# Antibody Fv mutants against an Amphi-Trp domain-containing protein

The target was an Amphi-Trp domain-containing protein from Rhodobacterales, or possibly one domain of it. The site spanned a helix, the strands that follow it and several nearby loops.

Target sequence: MGNSKTSFRHDSLQDAKTLKSLLSSLSKGFSKGELTLSDDDDELVLETGELMNLRIKAEREDGRCVFSLRVTWADPAEAPHAKGTPRIDV

Starting antibody Fv: VH: QVQLVQSGAEVKKPGASVKVSCKAFGYTFTSRKIHWVRQAPGQGLEWVGWIYMNDGRTNYAQKFQGRVTMTRDTSISTAYMELSRLRSDDTAVYYCARDVIHILLNTYEVYWGQGTMVTVSS VL: DIQMTQSPSSVSASVGDRVTIACRASQSIGKDLNWYQQRPGKAPQLLIYAASKLASGVPSRFSGSGSGTDFTLTINSLQPEDFATYYCQQDYSYPWTFGGGTKLEIK

A model of the two together, with the target as the first chain:
């Protein structure tokens, strides 16, 4: 892993078959509750929340199509009480 | 390379507790989930649960709920599994494991510790 | 919990043979089925994931197929190092559950 990264970027050209493979791996990451994005140099690991916001946007303009999918959630690792075992209130 | 190294074999009496450690080495030890899986002699594999190393959240198989406690010490990259009120049928090799789905590389990897034999006998 | 039923429990075969091992899930798990090889005294090692994808470094004589509830591991042209115990495992949901294993022995 490189220096402490808070972001990860990937750009590539994909055909339908390879895009399907990437989306299948992404789907598996969500089902396991953890997204690992890595290449030879960098890695970003995101823990997913139990409940996540989904936004889909699609556009067709001037012979160009854009599809975007945005998933957001509160980082479970950054929660004030996420340090260990559940505490019992007194 | 990624390695998981576990504590040594333990012999316990019924009713006692055991705490097994699993120390992670390598660049990918920042992965945040460690599984525990056991295997009784001559038997198959049984999932005990997992712990997130980062925040300590756990998920235990129902069979072990109330008897297993998983903890971690992130300063030494070590996960722990403690099993209490031991019975003879808890005799098994206990493994830690870490799985990773690499989304952009489209690969899946599973790293296993070498196993820790826990023997429960009177 | 999802129960995994594996058959046969043992197979006796010779180097060069083709062997198939079956695994059935008690409910549909899509393609969320892994195969492991375990040598005596060693931890399991991943062979196949997502029903049919080879893990890194696994020879092409291993193949997996199936989806839903019925899955097959095939080993073509057995080599001496293939004599081990094989487990299927679902990772569709927690708890992970494993088949009972198939011990592959030299005839």
């Amino acid at each position: 892993m490189g220096n402490s990264k808070t972001s990860f970027r990937h750009d590539s050209l994909q055909d339908a078959k390879t895009l399907k493979s990437l989306l299948s791996s992404l789907s598996k990451g969500f089902s396991k509750g953890e997204l690992t994005l890595s290449d030879d140099d960098d890695e970003l690991v995101l823990e997913t929340g139990e409940l996540m916001n989904l936004r889909i946007k699609a556009e067709r303009e001037d012979g160009r199509c854009v599809f975007s999918l945005r998933v957001t959630w509160a980082d479970p690792a950054e929660a004030p009480h996420a340090k260990g075992t559940p505490r019992i209130d007194v | 390379q990624v390695q998981l190294v576990q504590s040594g074999a333990e012999v316990k009496k019924p009713g006692a507790s055991v705490k097994v450690s699993c120390k992670a080495f390598g660049y990918t030890f920042t992965s945040r989930k460690i599984h525990w899986v056991r295997q009784a002699p001559g038997q198959g594999l049984e999932w005990v649960g997992w712990i997130y190393m980062n925040d300590g959240r756990t998920n235990y198989a129902q069979k072990f709920q109330g008897r297993v406690t998983m903890t971690r010490d992130t300063s030494i990259s070590t996960a722990y599994m403690e099993l209490s009120r031991l019975r003879s049928d808890d005799t098994a090799v206990y493994y830690c494991a870490r799985d990773v789905i690499h989304i952009l590389l489209n690969t899946y990897e599973v790293y296993w510790g070498q196993g820790t034999m826990v023997t429960v006998s009177s | 919990d999802i129960q995994m039923t594996q058959s046969p429990s043992s197979v006796s075969a010779s180097v060069g043979d083709r062997v198939t091992i079956a695994c059935r899930a008690s409910q549909s798990i899509g393609k969320d089925l892994n195969w492991y090889q375990q040598r005596p005294g060693k931890a399991p090692q991943l062979l196949i994931y997502a029903a049919s994808k080879l893990a890194s470094g696994v020879p092409s004589r291993f193949s997996g197929s199936g989806s839903g509830t019925d899955f097959t591991l095939t080993i073509n042209s057995l080599q001496p190092e293939d004599f081990a115990t094989y487990y299927c495992q679902q990772d569709y949901s927690y708890p992970w559950t494993f088949g009972g294993g198939t011990k592959l022995e030299i005839k």

All structures and binding outcomes described here came from computation, and none was measured. Residues are numbered sequentially along each chain rather than by an antibody scheme, and binder residues are labelled heavy or light. Each mutant was built on the best design so far and compared with it, and its mutations were carried forward only where stated.

## CDR-H3 and the surrounding loops

Heavy Y108→F was predicted to be equivalent to the starting design. This CDR-H3 tyrosine had rested against target K32 and hydrogen-bonded to it, whereas phenylalanine, lacking the hydroxyl, only grazed it. The pose shifted: heavy T30 settled against target E43, light D91 lost its salt bridge to target K32, and heavy Y52 lost its bond to the target G33 backbone. The contacts did not explain why these losses cost so little.

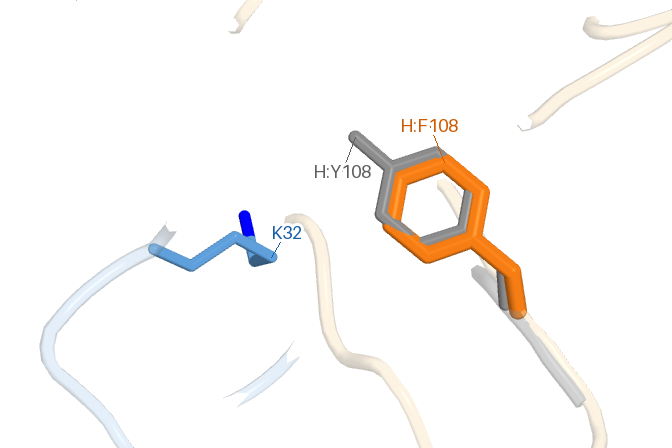
Heavy Y108→F beside target K32, with the old side chain in gray, the new one in orange and target residues in blue. The close-ups each come from a single predicted structure, whose polar contacts are dashed; some don't hold up in repeat predictions, and the text doesn't count them.

What heavy I101→W, heavy I103→Y and light D91→W did together was reduce predicted binding sharply. In CDR-H3, heavy I101 had lain against target S25 and K28, and heavy I103 among target S25, L26, L35 and L37. Light D91, in CDR-L3, had paired with target K28 and K32. The mutant could not be placed reliably. Crowding by large rings and loss of a complementary charge were both plausible causes.

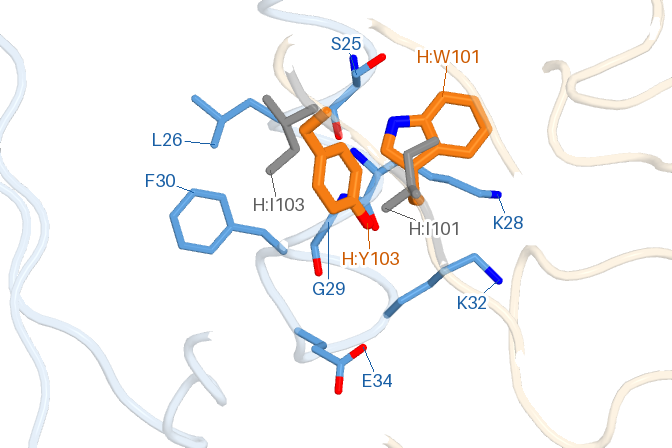
Heavy I103→Y and I101→W, laid onto the earlier design's pose, near target S25, L26, K28 and K32.

Heavy I103→L, heavy L105→Y and light Y94→F were flagged as probably binding far more loosely than the starting design. Heavy L105 had only brushed target S38, and light Y94 target K32, while heavy I103 had joined hydrophobic packing to a backbone hydrogen bond with target T36. No dependable pose emerged. Reshaping the well-packed isoleucine may have been responsible, but the other mutations could not be excluded.

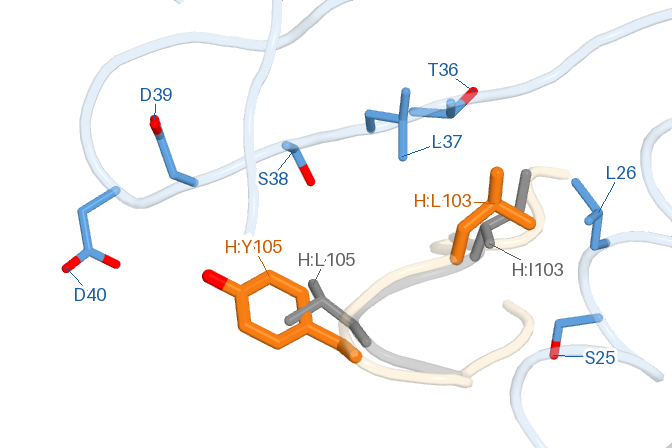
Heavy I103→L and L105→Y near target S25, L26, T36, L37 and S38.

With heavy R57→Y, heavy N106→S and light D32→Y on the binder, computed binding was flat. Heavy position 57, in CDR-H2, traded a salt bridge with target E47 for contacts with target H81 and R87. Heavy S106 bonded to the backbone of target S21 and L22, where asparagine had bonded to target S25. In CDR-L1, light Y32 leaned on target K28 in place of a salt bridge. The new contacts may have offset the lost charge pairs.

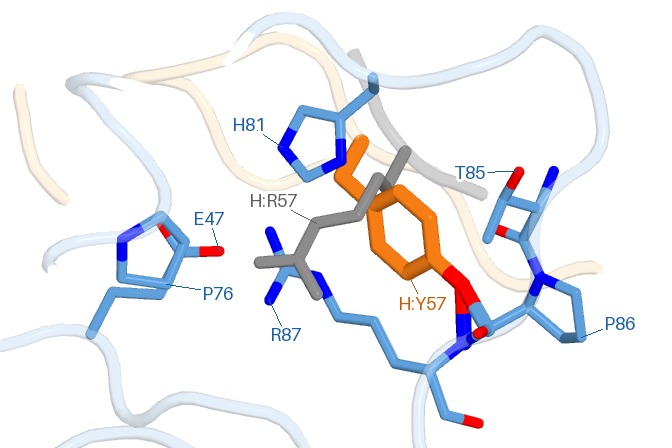
Heavy R57→Y near target E47, H81 and R87.

Against the starting design, the mutant carrying heavy Y52→F, I101→L and L104→I was predicted to be better. Heavy F52 stayed against target E47 but gave up the hydrogen bond to target G33. Heavy L101 touched target K28 and K32 instead of S25 and K28, and heavy I104 met the same target F8, H10 and L37 as before. Nearby, the heavy I103 backbone gained a bond to target S25, and heavy N106 moved its bond from target S25 to S21. CDR-H3 may have seated more favorably, though no single mutation could be credited. All three were carried forward.

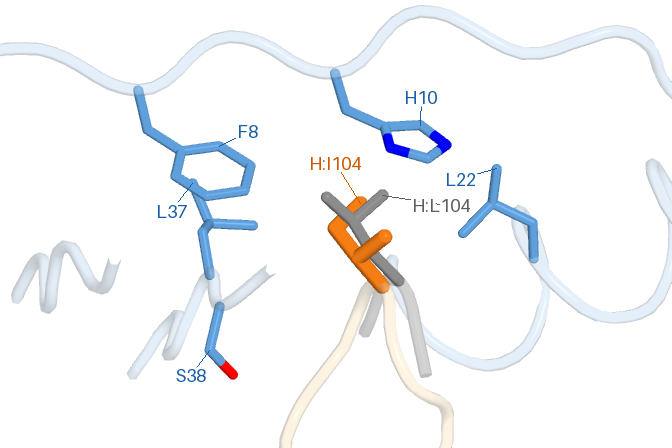
Heavy L104→I near target F8, H10 and L37.

## CDR-H2 and CDR-H1 along the target strands

The effect of heavy D55→S was a large boost in predicted binding. The CDR-H2 aspartate had held its negative charge close to target E47. Serine instead hydrogen-bonded to that glutamate through both side chain and backbone, and sat against target P76. Heavy N54 also gained a bond to target E47. Replacing repulsion with a small hydrogen-bond donor was the likely explanation, and this mutant became the best design so far.

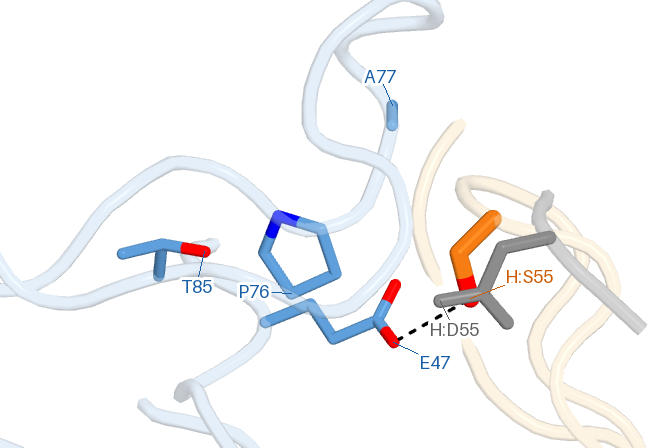
Heavy D55→S near target E47, P76 and A77.

Heavy R32→H was modelled as probably indistinguishable from the best design so far. This CDR-H1 arginine had formed a salt bridge with target E43, bonded to target T36 and covered target E34 and V45. Histidine lost the salt bridge but bonded to target E34 and lay across target E34, T36 and V45, apparently an even exchange.

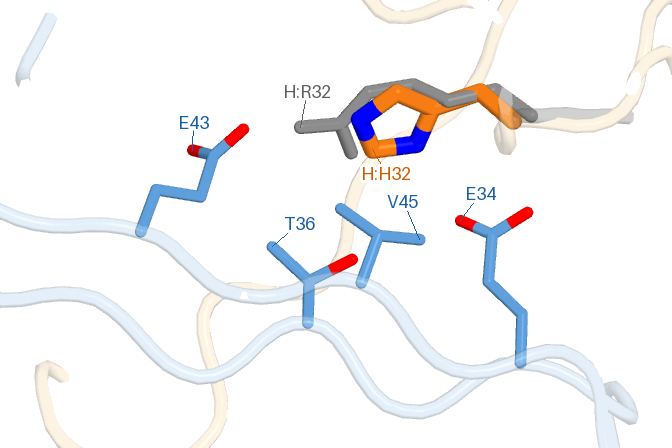
Heavy R32→H near target E34, T36, E43 and V45.

With heavy S55→N, computed binding went down. Asparagine still bonded to target E47 and reached the target P76 backbone, but its own backbone no longer bonded to target E47, and neither did heavy N54. Neutrality alone therefore seemed not to account for serine's advantage. Its small size probably also let the loop close around the glutamate.

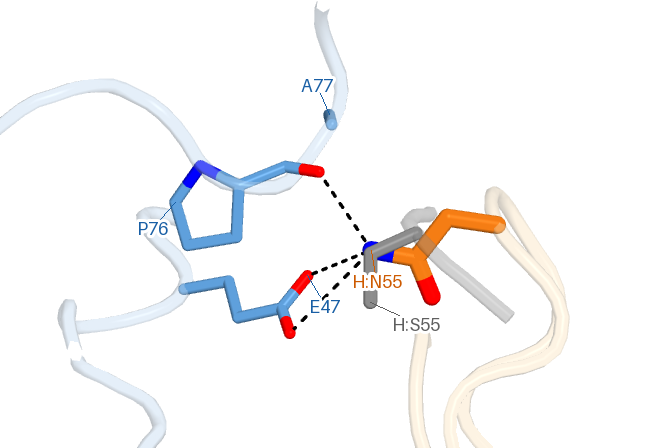
Heavy S55→N near target E47, P76 and A77.

Compared with the best design so far, heavy N54→K was predicted to be equivalent. The asparagine's hydrogen bonds to target E47 and D75 gave way to lysine resting on target A77. Despite the acidic surroundings, no salt bridge formed, which may be why the added positive charge brought no benefit.

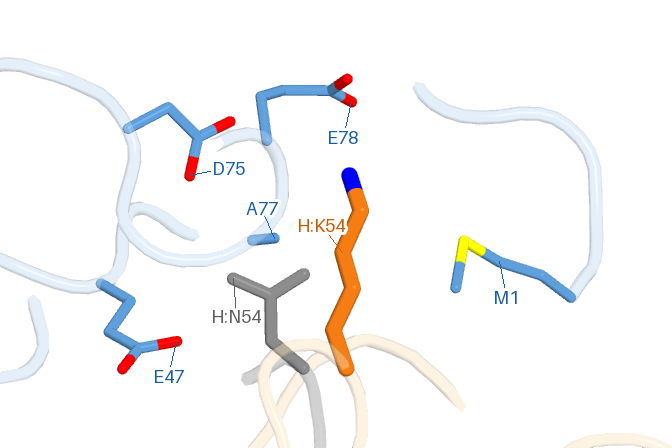
Heavy N54→K near target E47, D75, A77 and E78.

## The target helix and the edges of the site

What heavy D99→N, L101→I and I104→L did was lower predicted binding. Heavy D99, in CDR-H3, had formed a salt bridge with target K32, whereas the neutral asparagine only skimmed target E34. The other two mutations restored starting residues with their contact partners unchanged, although the heavy I103 backbone lost its bond to target S25. The missing charge, the reversions or both could have caused the decline.

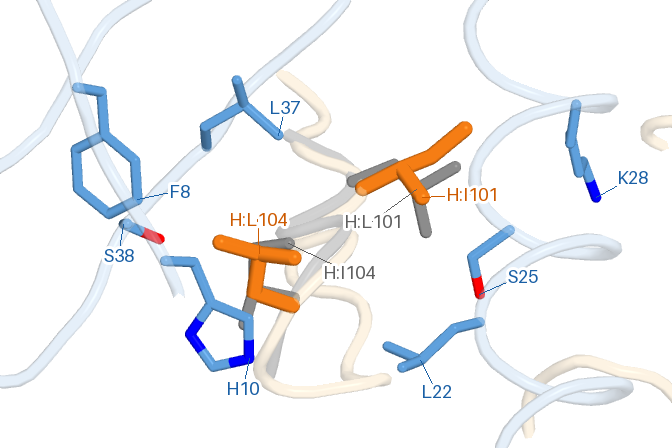
Heavy I104→L and L101→I near target F8, H10, S25, K28 and L37.

Light Y94→E was flagged as probably no different in modelled binding from the best design so far. The CDR-L3 tyrosine had lain against target K32, and glutamate made no lasting contact with the target. The ring's contact seemed dispensable, and merely placing an acid near the lysine did not produce a salt bridge.

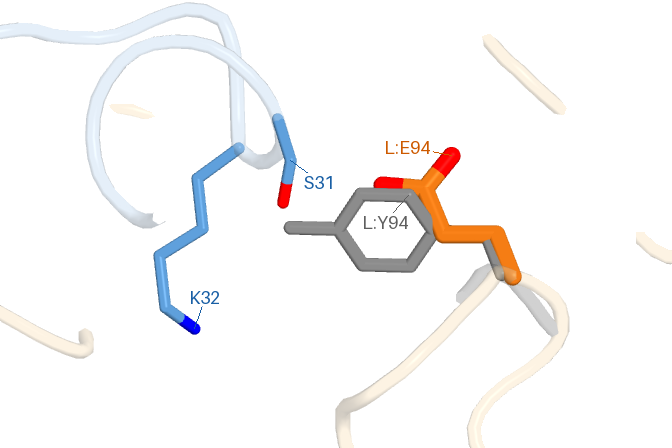
Light Y94→E near target S31 and K32.

With heavy T28→R on the binder, predicted binding stayed level. This CDR-H1 threonine had no persistent target partner. Arginine reached target E43 but touched it without forming a salt bridge, and such a peripheral contact was presumably worth little.

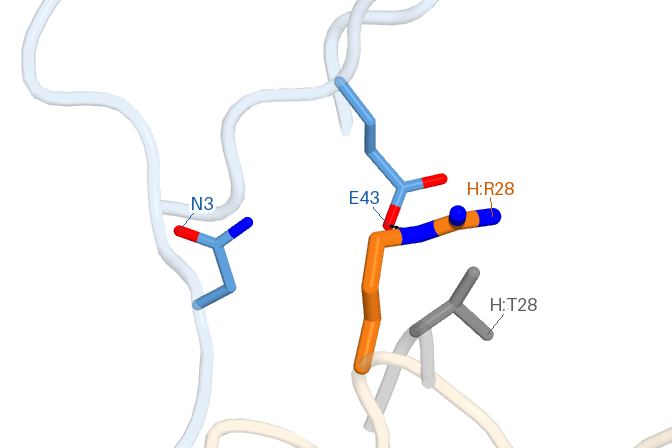
Heavy T28→R near target N3 and E43.

## The CDR-H3 tip

Relative to the best design so far, heavy I103→M was computed to be worse. Methionine preserved the backbone bonds to target S25 and T36 and the packing with target L26, L35 and L37. Its side chain left target S25 and reached target G29 and T36, so the contacts alone did not explain the loss. A rigid, β-branched isoleucine may have fitted between helix and strand better than a long, flexible chain.

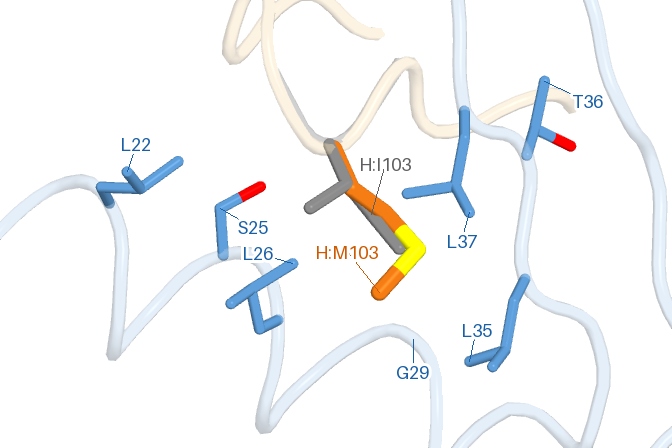
Heavy I103→M near target S25, L26, G29, L35, T36 and L37.

The effect of heavy I104→N was to weaken predicted binding. Isoleucine had nestled against target F8, H10 and L37. Asparagine lost target H10 and added a hydrogen bond to the target S38 backbone. That bond probably did not repay the cost of drawing a polar amide out of water onto a largely hydrophobic patch.

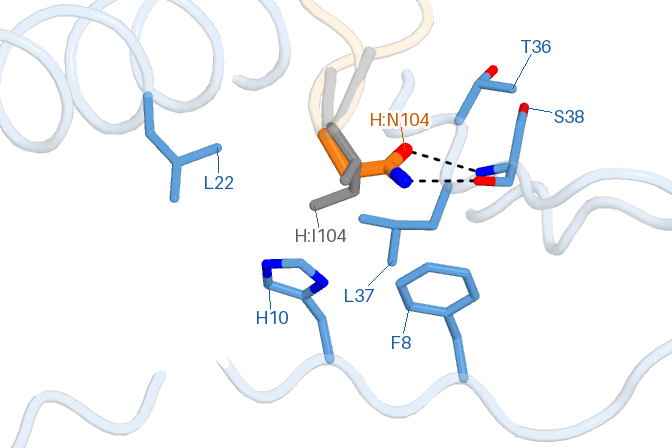
Heavy I104→N near target F8, H10, L37 and S38.

Heavy N106→Q was modelled as probably tighter than the best design so far. Glutamine retained the asparagine's hydrogen bond to target S21 and added packing against target S21 and S25. Its extra methylene seemed to let it lie along the helix without sacrificing the polar contact. The mutation was carried forward.

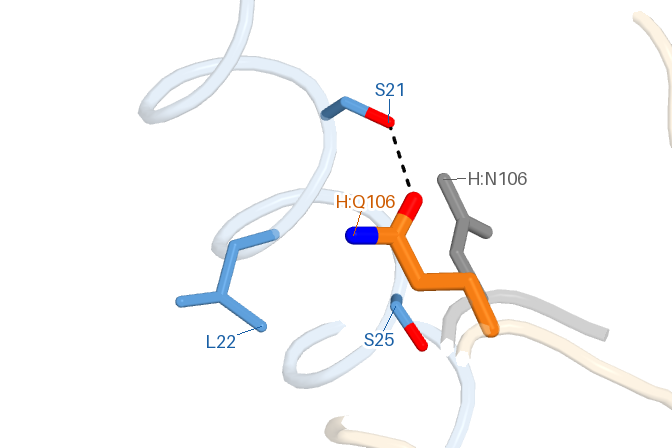
Heavy N106→Q near target S21, L22 and S25.

## CDR-H1 beside target V45

With heavy S31→L, computed binding was about unchanged. Serine had sat against target V45, while leucine made only glancing contact with target E34 and V45. Elsewhere, light Y94 gained a bond to the target K32 backbone. The larger hydrophobic side chain apparently found no pocket to fill.

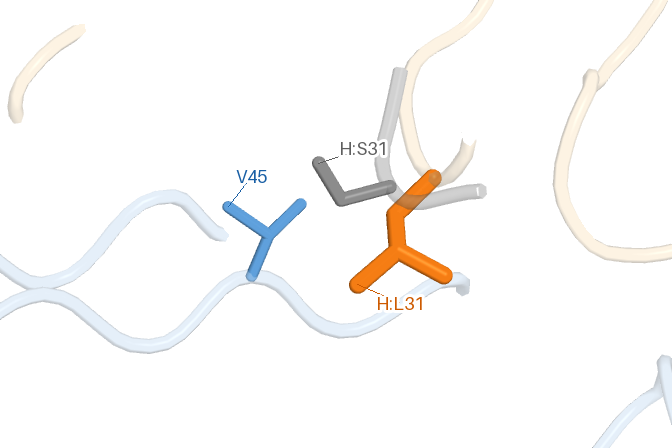
Heavy S31→L beside target V45.

## The whole interface

The best design overall carried heavy Y52→F, D55→S, I101→L, L104→I and N106→Q, with the light chain unchanged. It had a confidently modelled interface and was predicted to bind far better than the start.

Final design: VH: QVQLVQSGAEVKKPGASVKVSCKAFGYTFTSRKIHWVRQAPGQGLEWVGWIFMNSGRTNYAQKFQGRVTMTRDTSISTAYMELSRLRSDDTAVYYCARDVLHIILQTYEVYWGQGTMVTVSS VL: DIQMTQSPSSVSASVGDRVTIACRASQSIGKDLNWYQQRPGKAPQLLIYAASKLASGVPSRFSGSGSGTDFTLTINSLQPEDFATYYCQQDYSYPWTFGGGTKLEIK

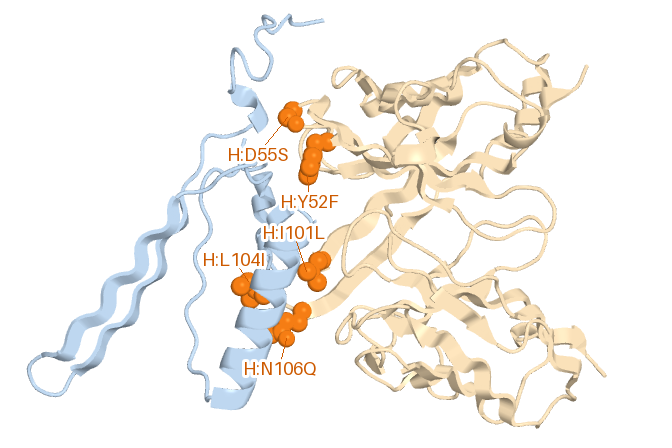
The whole final complex, with the target in pale blue, the binder in pale orange and the side chains that differ from the start as orange spheres.

The predictions favored an interface built on CDR-H3, with branched aliphatic side chains at its tip: isoleucine at heavy 103 against target L26, L35 and L37, and isoleucine at heavy 104 against target F8, H10 and L37. Along the helix, they preferred glutamine to asparagine at heavy 106. In CDR-H2, they strongly favored a small, neutral hydrogen-bond donor, serine, at heavy 55 beside target E47. Heavy F52, L101 and I104 improved on the starting residues as a group. Acids at heavy 99 and light 91 complemented the helix lysines, target K28 and K32, although neither was tested alone.

The predictions disfavored a negative charge or a larger amide at heavy 55, methionine at heavy 103 and a polar amide at heavy 104. The combined mutants that altered heavy I103 and put a new aromatic ring into CDR-H3 fared worst. Heavy positions 28, 31, 32, 54 and 108 and light position 94 tolerated the substitutions tried but gained nothing from them.